Designing a nanobody against odorant binding protein 20

The target is odorant binding protein 20: MFSLLVLGFLCGVSALTEEQQQIMESLHAECISQTGATEDMIVNARNGDFSEDNKLKCYMKCVFEELGVLDDDGKVDIDGILAMLPDEYKDVATTVFNKCGTQAGTDVCDAIFQTHKCYYAANSEHYFLP

The starting nanobody, numbered sequentially along its chain: QVQLQESGGGLVQAGGSLRLSCAKSGRGRLILAMGWFRQAPGKEREFVAAISRSDGSTNYADSVKGRFTILRDKGMNTAYLQMNSLEPEDTAVYYCAAERFVPRRGGLEPFWGQGTQVTVSS

In silico complex, binder last:
């Protein structure tokens, strides 16, 4: 019963665990590759500037899909997201997720984009995007 | 669902070579590492080799160092195990494994292919 990463490869401490940091970096790279979203779009989104570009919208969907927190109907699995967060952020995140749910959109990419906009509006200080 | 399919197993003479492949298929789920384990009859499944998605770092069991090489494609859709200088003791079912993130468990878990038989005759 071996973790391929645990075999001495990934050990460390940070505000996020080393495992969480690896996941965030891998999601970033994978979802840029899938969607063609630009680094500028993603950096701007972290600061609340949400480009209406479908590449950014589908980047946001890609991140949730690759984490396995979208169901077949495109609904966000809030409990799944909470389970991966550090304990110190779970209360703040629960408040945001319960307020926002999964927003409506013209398609799944747009629905997730509107959901991210809700997250930012509810708590810009703790909003993040990988 | 993400699935792993092994191929390339078979019968080979001692001193020979084989190349195993493991292809990821199905809808995308983030894979952070891929690797190989093997199980000989009457033995526990043992680690053989692994490769990381992020930087391509590799790890090998001592018993295969210098003889086996793990490789991957850029997107981690396929991993390969090049097995050289095969010995009868390498006879086993070889299983591909990949680590994926499982949100409800808050961590990484391996999932497994069906296995491919490698038989090294003396």
């Amino acid at each position: 019963m071996f973790s391929l990463l645990v075999l001495g490869f990934l050990c460390g401490v940070s505000a996020l665990t080393e495992e969480q940091q690896q996941i965030m970096e891998s999601l970033h790279a994978e979802c840029i590759s899938q969607t063609g979203a630009t680094e500028d779009m993603i950096v701007n989104a972290r600061n609340g500037d949400f480009s209406e570009d479908n590449k950014l919208k589908c980047y946001m969907k890609c991140v949730f899909e690759e984490l396995g927190v979208l169901d077949d109907d495109g609904k966000v699995d809030i409990d799944g997201i909470l389970a991966m967060l550090p304990d110190e952020y779970k209360d703040v995140a629960t408040t945001v997720f319960n307020k926002c749910g999964t927003q409506a959109g013209t398609d799944v990419c747009d629905a997730i984009f509107q959901t991210h906009k809700c997250y930012y509006a509810a708590n810009s200080e703790h909003y993040f995007l990988p | 669902q993400v699935q792993l399919q092994e191929s390339g197993g078979g019968l080979v003479q001692a001193g020979g070579s084989l190349r195993l492949s493991c292809a990821k298929s199905g809808r995308g789920r983030l894979i952070l590492a891929m690797g190989w384990f093997r199980q000989a009859p009457g033995k526990e499944r043992e680690f053989v080799a692994a490769i990381s998605r992020s930087d391509g770092s590799t790890n090998y069991a001592d018993s295969v160092k210098g003889r086996f090489t793990i490789l991957r494609d850029k997107g981690m859709n396929t991993a390969y195990l090049q097995m050289n200088s095969l010995e009868p003791e390498d006879t086993a079912v070889y299983y591909c494994a990949a680590e994926r993130f499982v949100p409800r468990r808050g961590g990484l878990e391996p999932f497994w292919g069906q296995g491919t038989q490698v038989t090294v005759s003396s």

Every structure and binding effect described here is a computed prediction, not a measurement.

1. What does A98→V/P103→L do to the starting nanobody? Both positions are in CDR3, where A98 grazes target L4 and P103 rests against target G68, V69 and G80. Result: predicted binding is greatly reduced, and the starting design remains the parent. No reliable pose emerges. Proline may hold the loop in a shape that fits this patch, but either swap could be responsible.

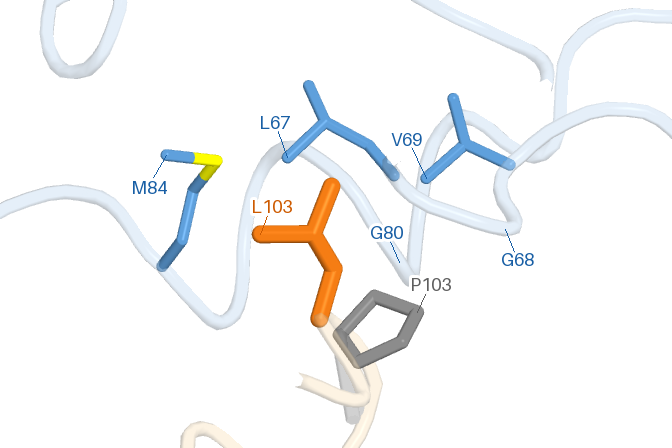
P103→L, with the old side chain in gray, the new one in orange, and target L67, G68, V69, G80 and M84 in blue. The close-ups each come from a single predicted structure, whose polar contacts are dashed; the text follows the consensus of the predictions, so the two can differ.

2. How does L30→M/P103→G fare? Besides replacing the same proline, it alters CDR1's L30, which nestles among target I23, S26, L27 and E66 and hydrogen-bonds to E66 through its backbone. Result: the design ranks far lower. Its placement is uncertain, perhaps because two well-seated residues give way to more flexible ones.

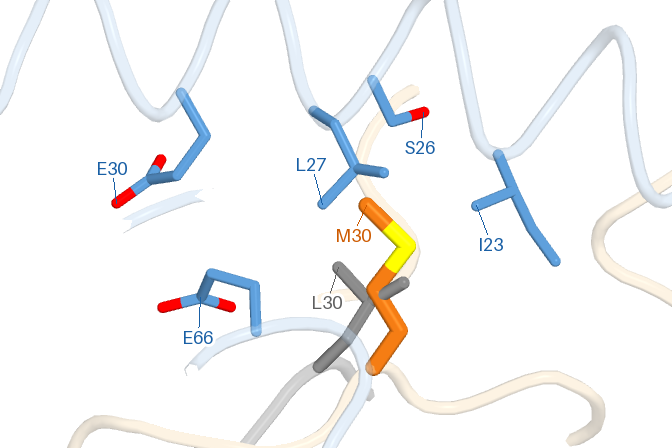
L30→M beside target I23, S26, L27, E30 and E66.

3. What happens with R27→Y/N59→Q? R27 in CDR1 forms a salt bridge with target E65, while N59 in CDR2 brushes target L7 and F9. Result: predicted affinity falls. There is no dependable structure to inspect, though removing a positive charge beside an acidic patch is a plausible cost.

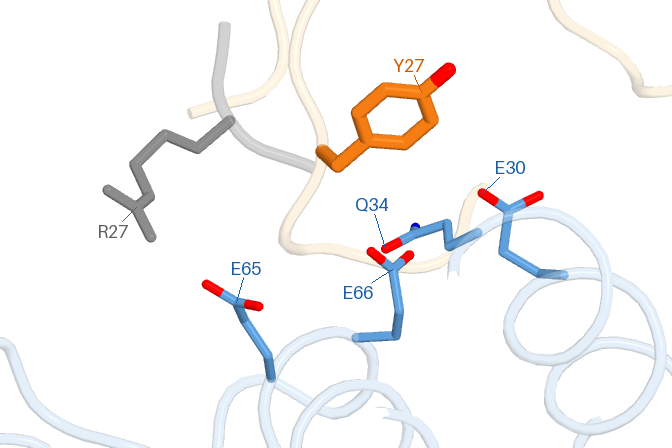
R27→Y near target E30, Q34, E65 and E66.

4. What about G28→E/R29→K in CDR1? G28 lies at the edge of target E65 and E66, and R29 leans on target G68. Result: the pair is strongly disfavored by the calculation, with no clear binding mode. Lysine keeps the charge at position 29, so repulsion between the new glutamate and the target's is one suspect. The loss of arginine's shape is another.

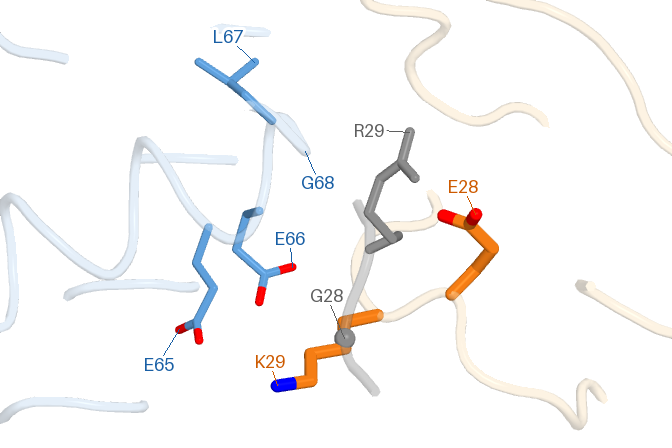
G28→E/R29→K with target E65, E66, L67 and G68.

5. Where does R29→E/G35→N land? In CDR1, R29 meets target G68, and G35 only skims target L4. Result: predicted affinity is far lower. The nanobody cannot be placed with confidence. Reversing a charge near target E65 and E66 probably hurts, although adding a side chain at position 35 could also disturb the fold.

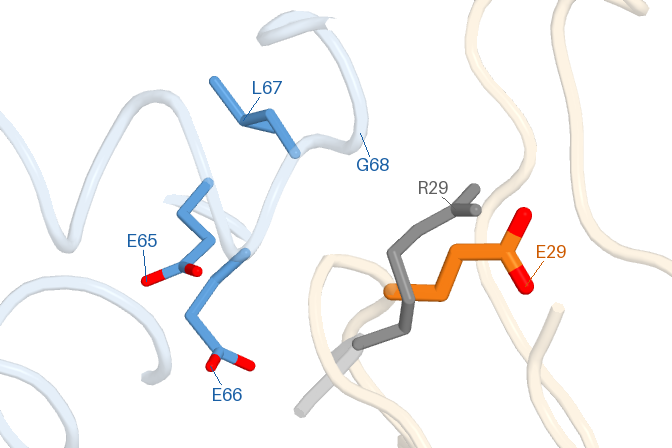
R29→E with target E65, E66, L67 and G68.

6. What comes of L32→M/R100→K? L32 in CDR1 touches target I23, while R100 in CDR3 has no lasting contact. Result: predicted binding is greatly improved, and this becomes the parent. M32 lies along target Q22, I23 and S26, and K100 still has no steady partner. The nanobody shifts, with framework F37 leaving target F2 and L4, and framework F47 leaving target L7. Methionine's long, flexible chain may follow the target helix better, though an indirect effect of K100 cannot be excluded.

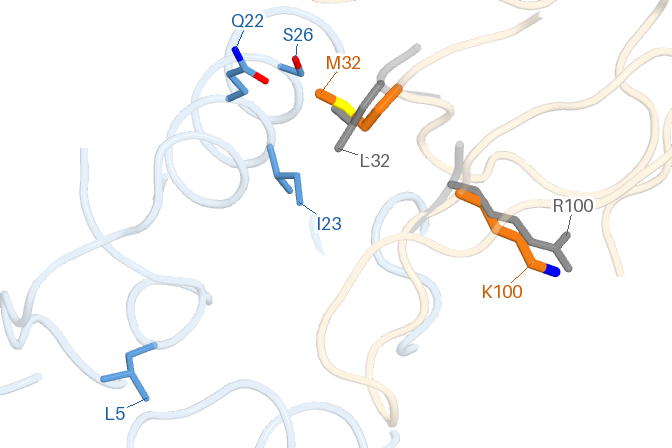
L32→M/R100→K with target L5, Q22, I23 and S26.

7. How does G28→N/G107→R compare with this parent? Both glycines make only glancing contact, G28 with target E65 and E66, and G107 in CDR3 with target E19. Result: it ranks higher, and both swaps are carried forward. The pose moves again, N28 settles against target E65, and binder R27 gains a hydrogen bond to the backbone of target L70. R107 hardly reaches target E19, so the contacts point toward CDR1 as the source of the gain without proving it.

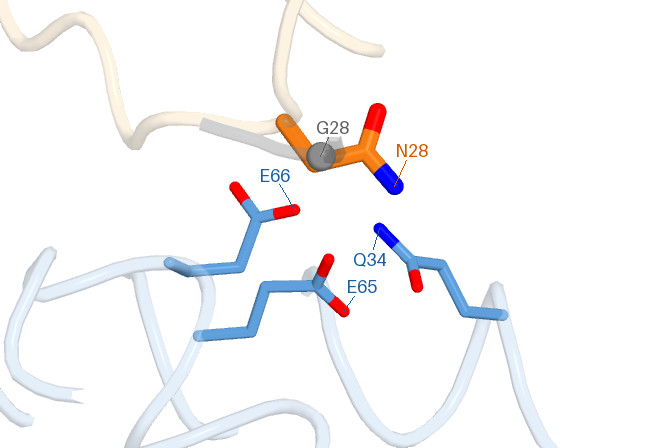
G28→N near target Q34, E65 and E66.

8. What is the effect of N28→G/G106→W? N28 sits against target E65, and G106 in CDR3 has no regular partner. Result: predicted affinity is lower. W106 reaches target L16, Q20, M24 and M84, while G28 only brushes target E65 and E66. Binder R27 regains its salt bridge to target E65, and the backbone of R29 bonds to target E66. However, L30 loses target I23, and P103 loses target G68 and G80. Fitting the large ring into this loop may unseat existing contacts.

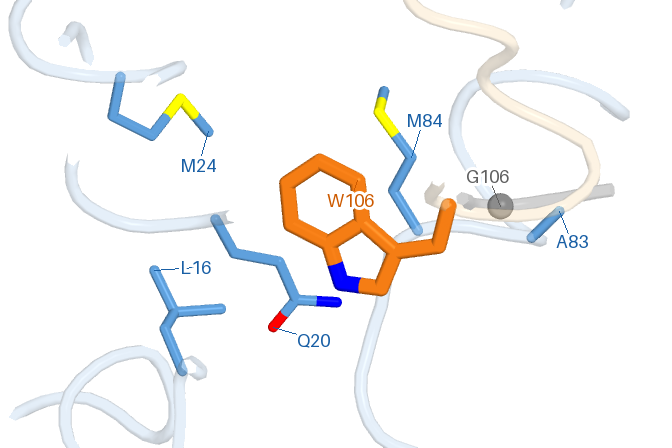
G106→W among target L16, Q20, M24, A83 and M84.

9. And N28→G/S54→N? This again removes the side chain touching target E65, and changes a CDR2 serine that grazes target Q22. Result: predicted binding is essentially unchanged, so the parent stays. N54 hydrogen-bonds to target S26, G28 keeps only faint contact, and binder L30 loses target I23. The gains and losses may cancel.

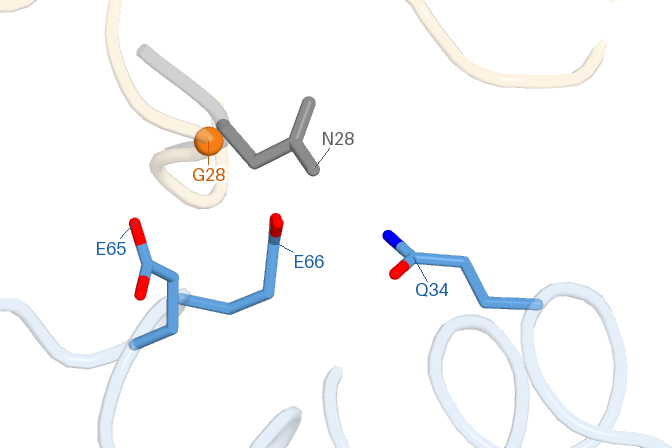
N28→G near target Q34, E65 and E66.

10. What does the combination S54→N/G106→W give? In the parent, S54 just reaches target Q22 and G106 makes no steady contact. Result: predicted affinity falls sharply. N54 bonds to target S26, and W106 hydrogen-bonds to target Q20 while lying against it, I23, M24 and M84. The nanobody moves, and although L30 picks up target E30, binder R27, N28 and R29 lose their respective holds on target L70, E65 and G68. The new contacts seem to come at the expense of CDR1.

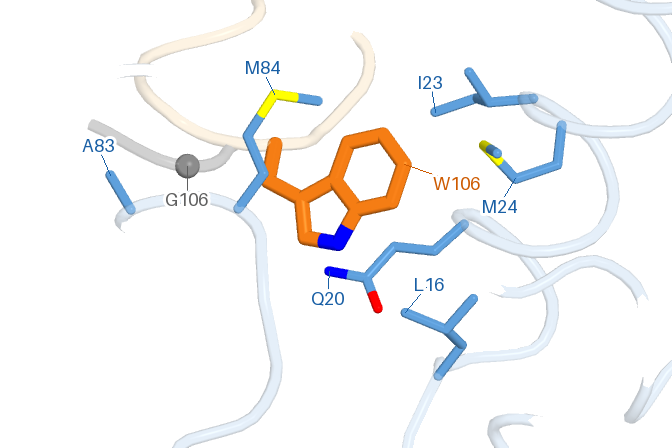
G106→W among target L16, Q20, I23, M24, A83 and M84.

11. How does the calculation treat N28→Q/A50→K? N28 contacts target E65, and A50 in CDR2 skims target F9. Result: the design is disfavored. Q28 only grazes target Q34, E65 and E66, and K50 finds no stable partner, though binder R27 recovers its salt bridge with target E65. Glutamine may be too long to sit as asparagine does, or lysine may fit poorly in place of a small alanine.

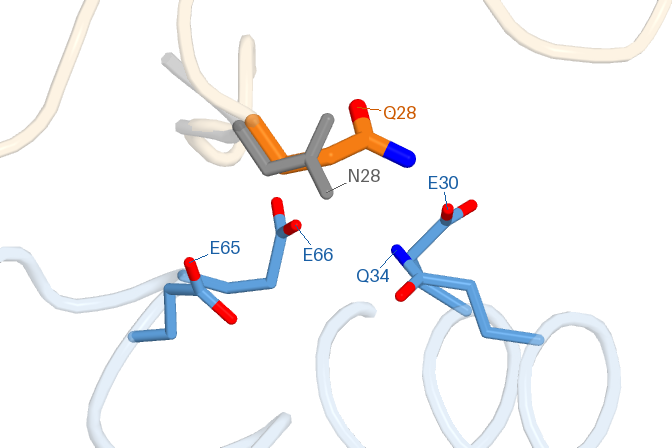
N28→Q near target E30, Q34, E65 and E66.

12. What follows from E99→S/P110→R? These CDR3 residues rest on target F9 and V6, respectively. Result: the variant ranks far below the parent. With no trustworthy pose, contacts cannot explain the drop, but both residues lie near the base of the loop and may support its shape.

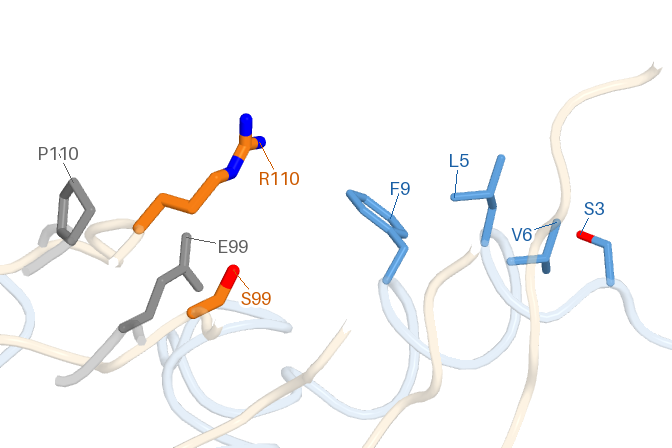
E99→S/P110→R with target S3, L5, V6 and F9.

13. What about G106→R/L108→F, also in CDR3? G106 has no steady partner, while L108 lies against target E19 and I23. Result: predicted binding is reduced. In a shifted pose, R106 meets target M84, F108 keeps only target I23, and binder L30 loses that same isoleucine. The added bulk may crowd a spot that both loops use.

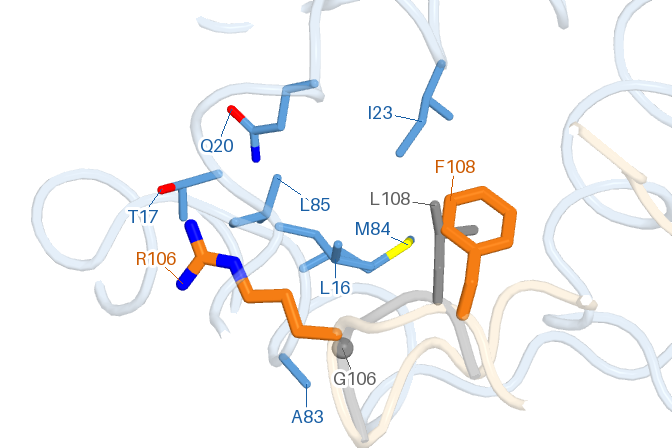
G106→R/L108→F with target residues including L16, Q20, I23 and M84.

14. How does L30→Y/P103→G turn out? L30 is seated among target I23, S26, L27 and E66, and P103 covers target G68, V69 and G80. Result: predicted affinity is much lower, and no convincing complex forms in the model. Tyrosine may be too large for the site, but round 2 shares the proline swap, which alone could account for both outcomes.

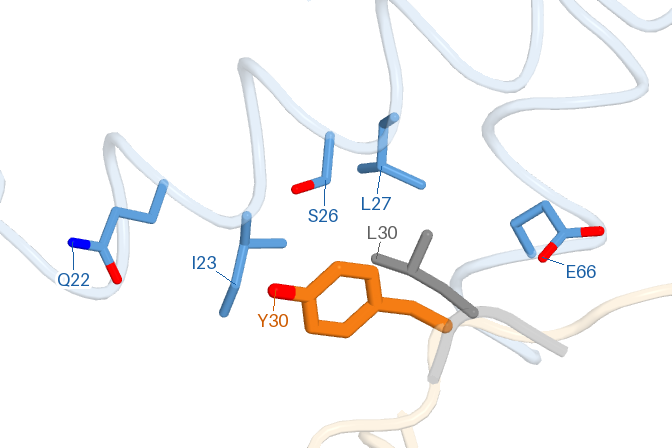
L30→Y beside target Q22, I23, S26, L27 and E66.

15. What does R29→N/F111→Y change? R29 touches target G68, and F111 in CDR3 has no consistent contact. Result: the calculation strongly disfavors it, leaving the pose unresolved. Every replacement of R29 has come with a large drop, suggesting that arginine suits this acidic neighborhood, though each had a second swap alongside.

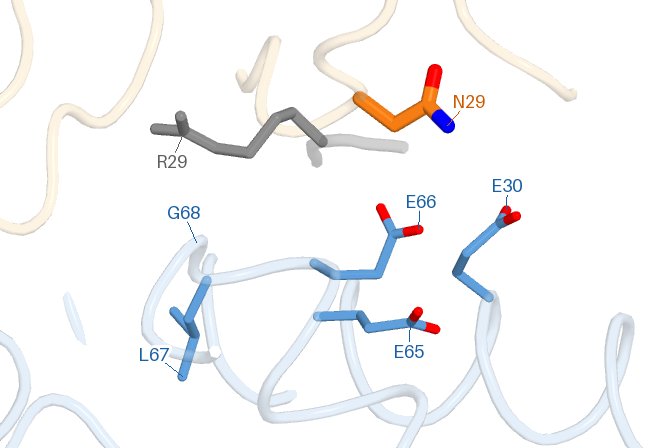
R29→N near target E30, E65, E66, L67 and G68.

16. Where does G106→W/R107→G rank? G106 lacks a steady contact, and R107 only brushes target E19. Result: predicted affinity rises, and both swaps are kept. W106 lies against target L16, Q20, M24 and M84, with hydrogen bonds from its backbone to Q20 and from its side chain to the backbone of M84. Binder R27 gains target D72, while P103 loses target G68. Tryptophan had R107 beside it in rounds 8 and 10, so a neighboring glycine may let the ring settle without disturbing CDR1. Those rounds also carried other swaps, which leaves this an inference.

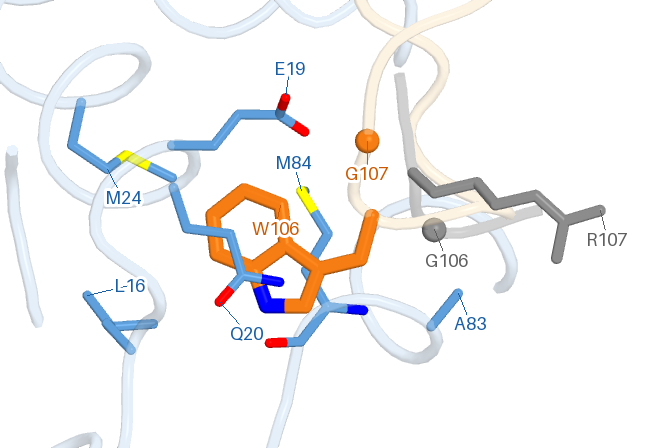
G106→W/R107→G with target L16, E19, Q20, M24, A83 and M84.

The best design is that of round 16, which ranks far higher than the start and has a confidently predicted interface. It carries G28→N/L32→M/R100→K/G106→W, with position 107 back to glycine.

Its sequence: QVQLQESGGGLVQAGGSLRLSCAKSGRNRLIMAMGWFRQAPGKEREFVAAISRSDGSTNYADSVKGRFTILRDKGMNTAYLQMNSLEPEDTAVYYCAAEKFVPRRWGLEPFWGQGTQVTVSS

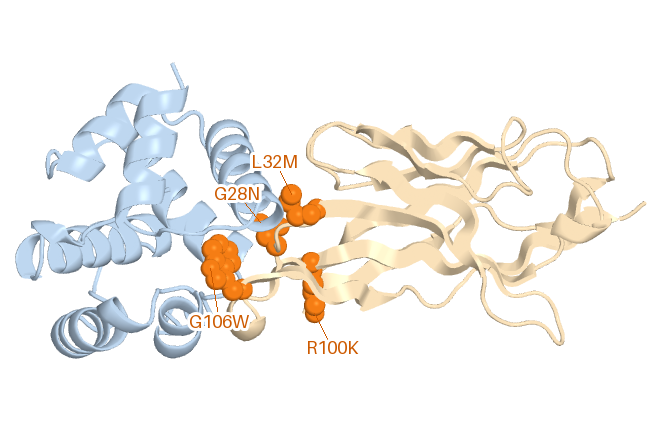
The whole final complex, with the target in pale blue, the binder in pale orange, and side chains that differ from the start as orange spheres.

The predictions favor a binder that covers the target's helices with nonpolar side chains. In CDR1, leucine at 30 fits among target I23, S26, L27 and E66, and methionine at 32 follows target Q22, I23 and S26. In CDR3, F101 covers target I23, L67 and M84, P103 fits against target L67, V69, G80 and M84, and L108 meets target E19 and I23. Tryptophan at 106 extends this surface to target L16 and M24, but is favored only in the design with glycine at 107.

Around that core, the predictions favor arginines facing the target's acids: binder R27 with target D72, R53 with E30, and R104 with D77. A small, neutral asparagine at 28 rests on target E65, and R29 on target G68.

Since all swaps came in pairs, the warnings are tentative. The calculation disfavors designs that put acids at binder positions 28 or 29, replace R27, R29, L30 or P103, or place bulky residues at both 106 and 107. New contacts appear to help predicted binding only when CDR1 keeps its hold.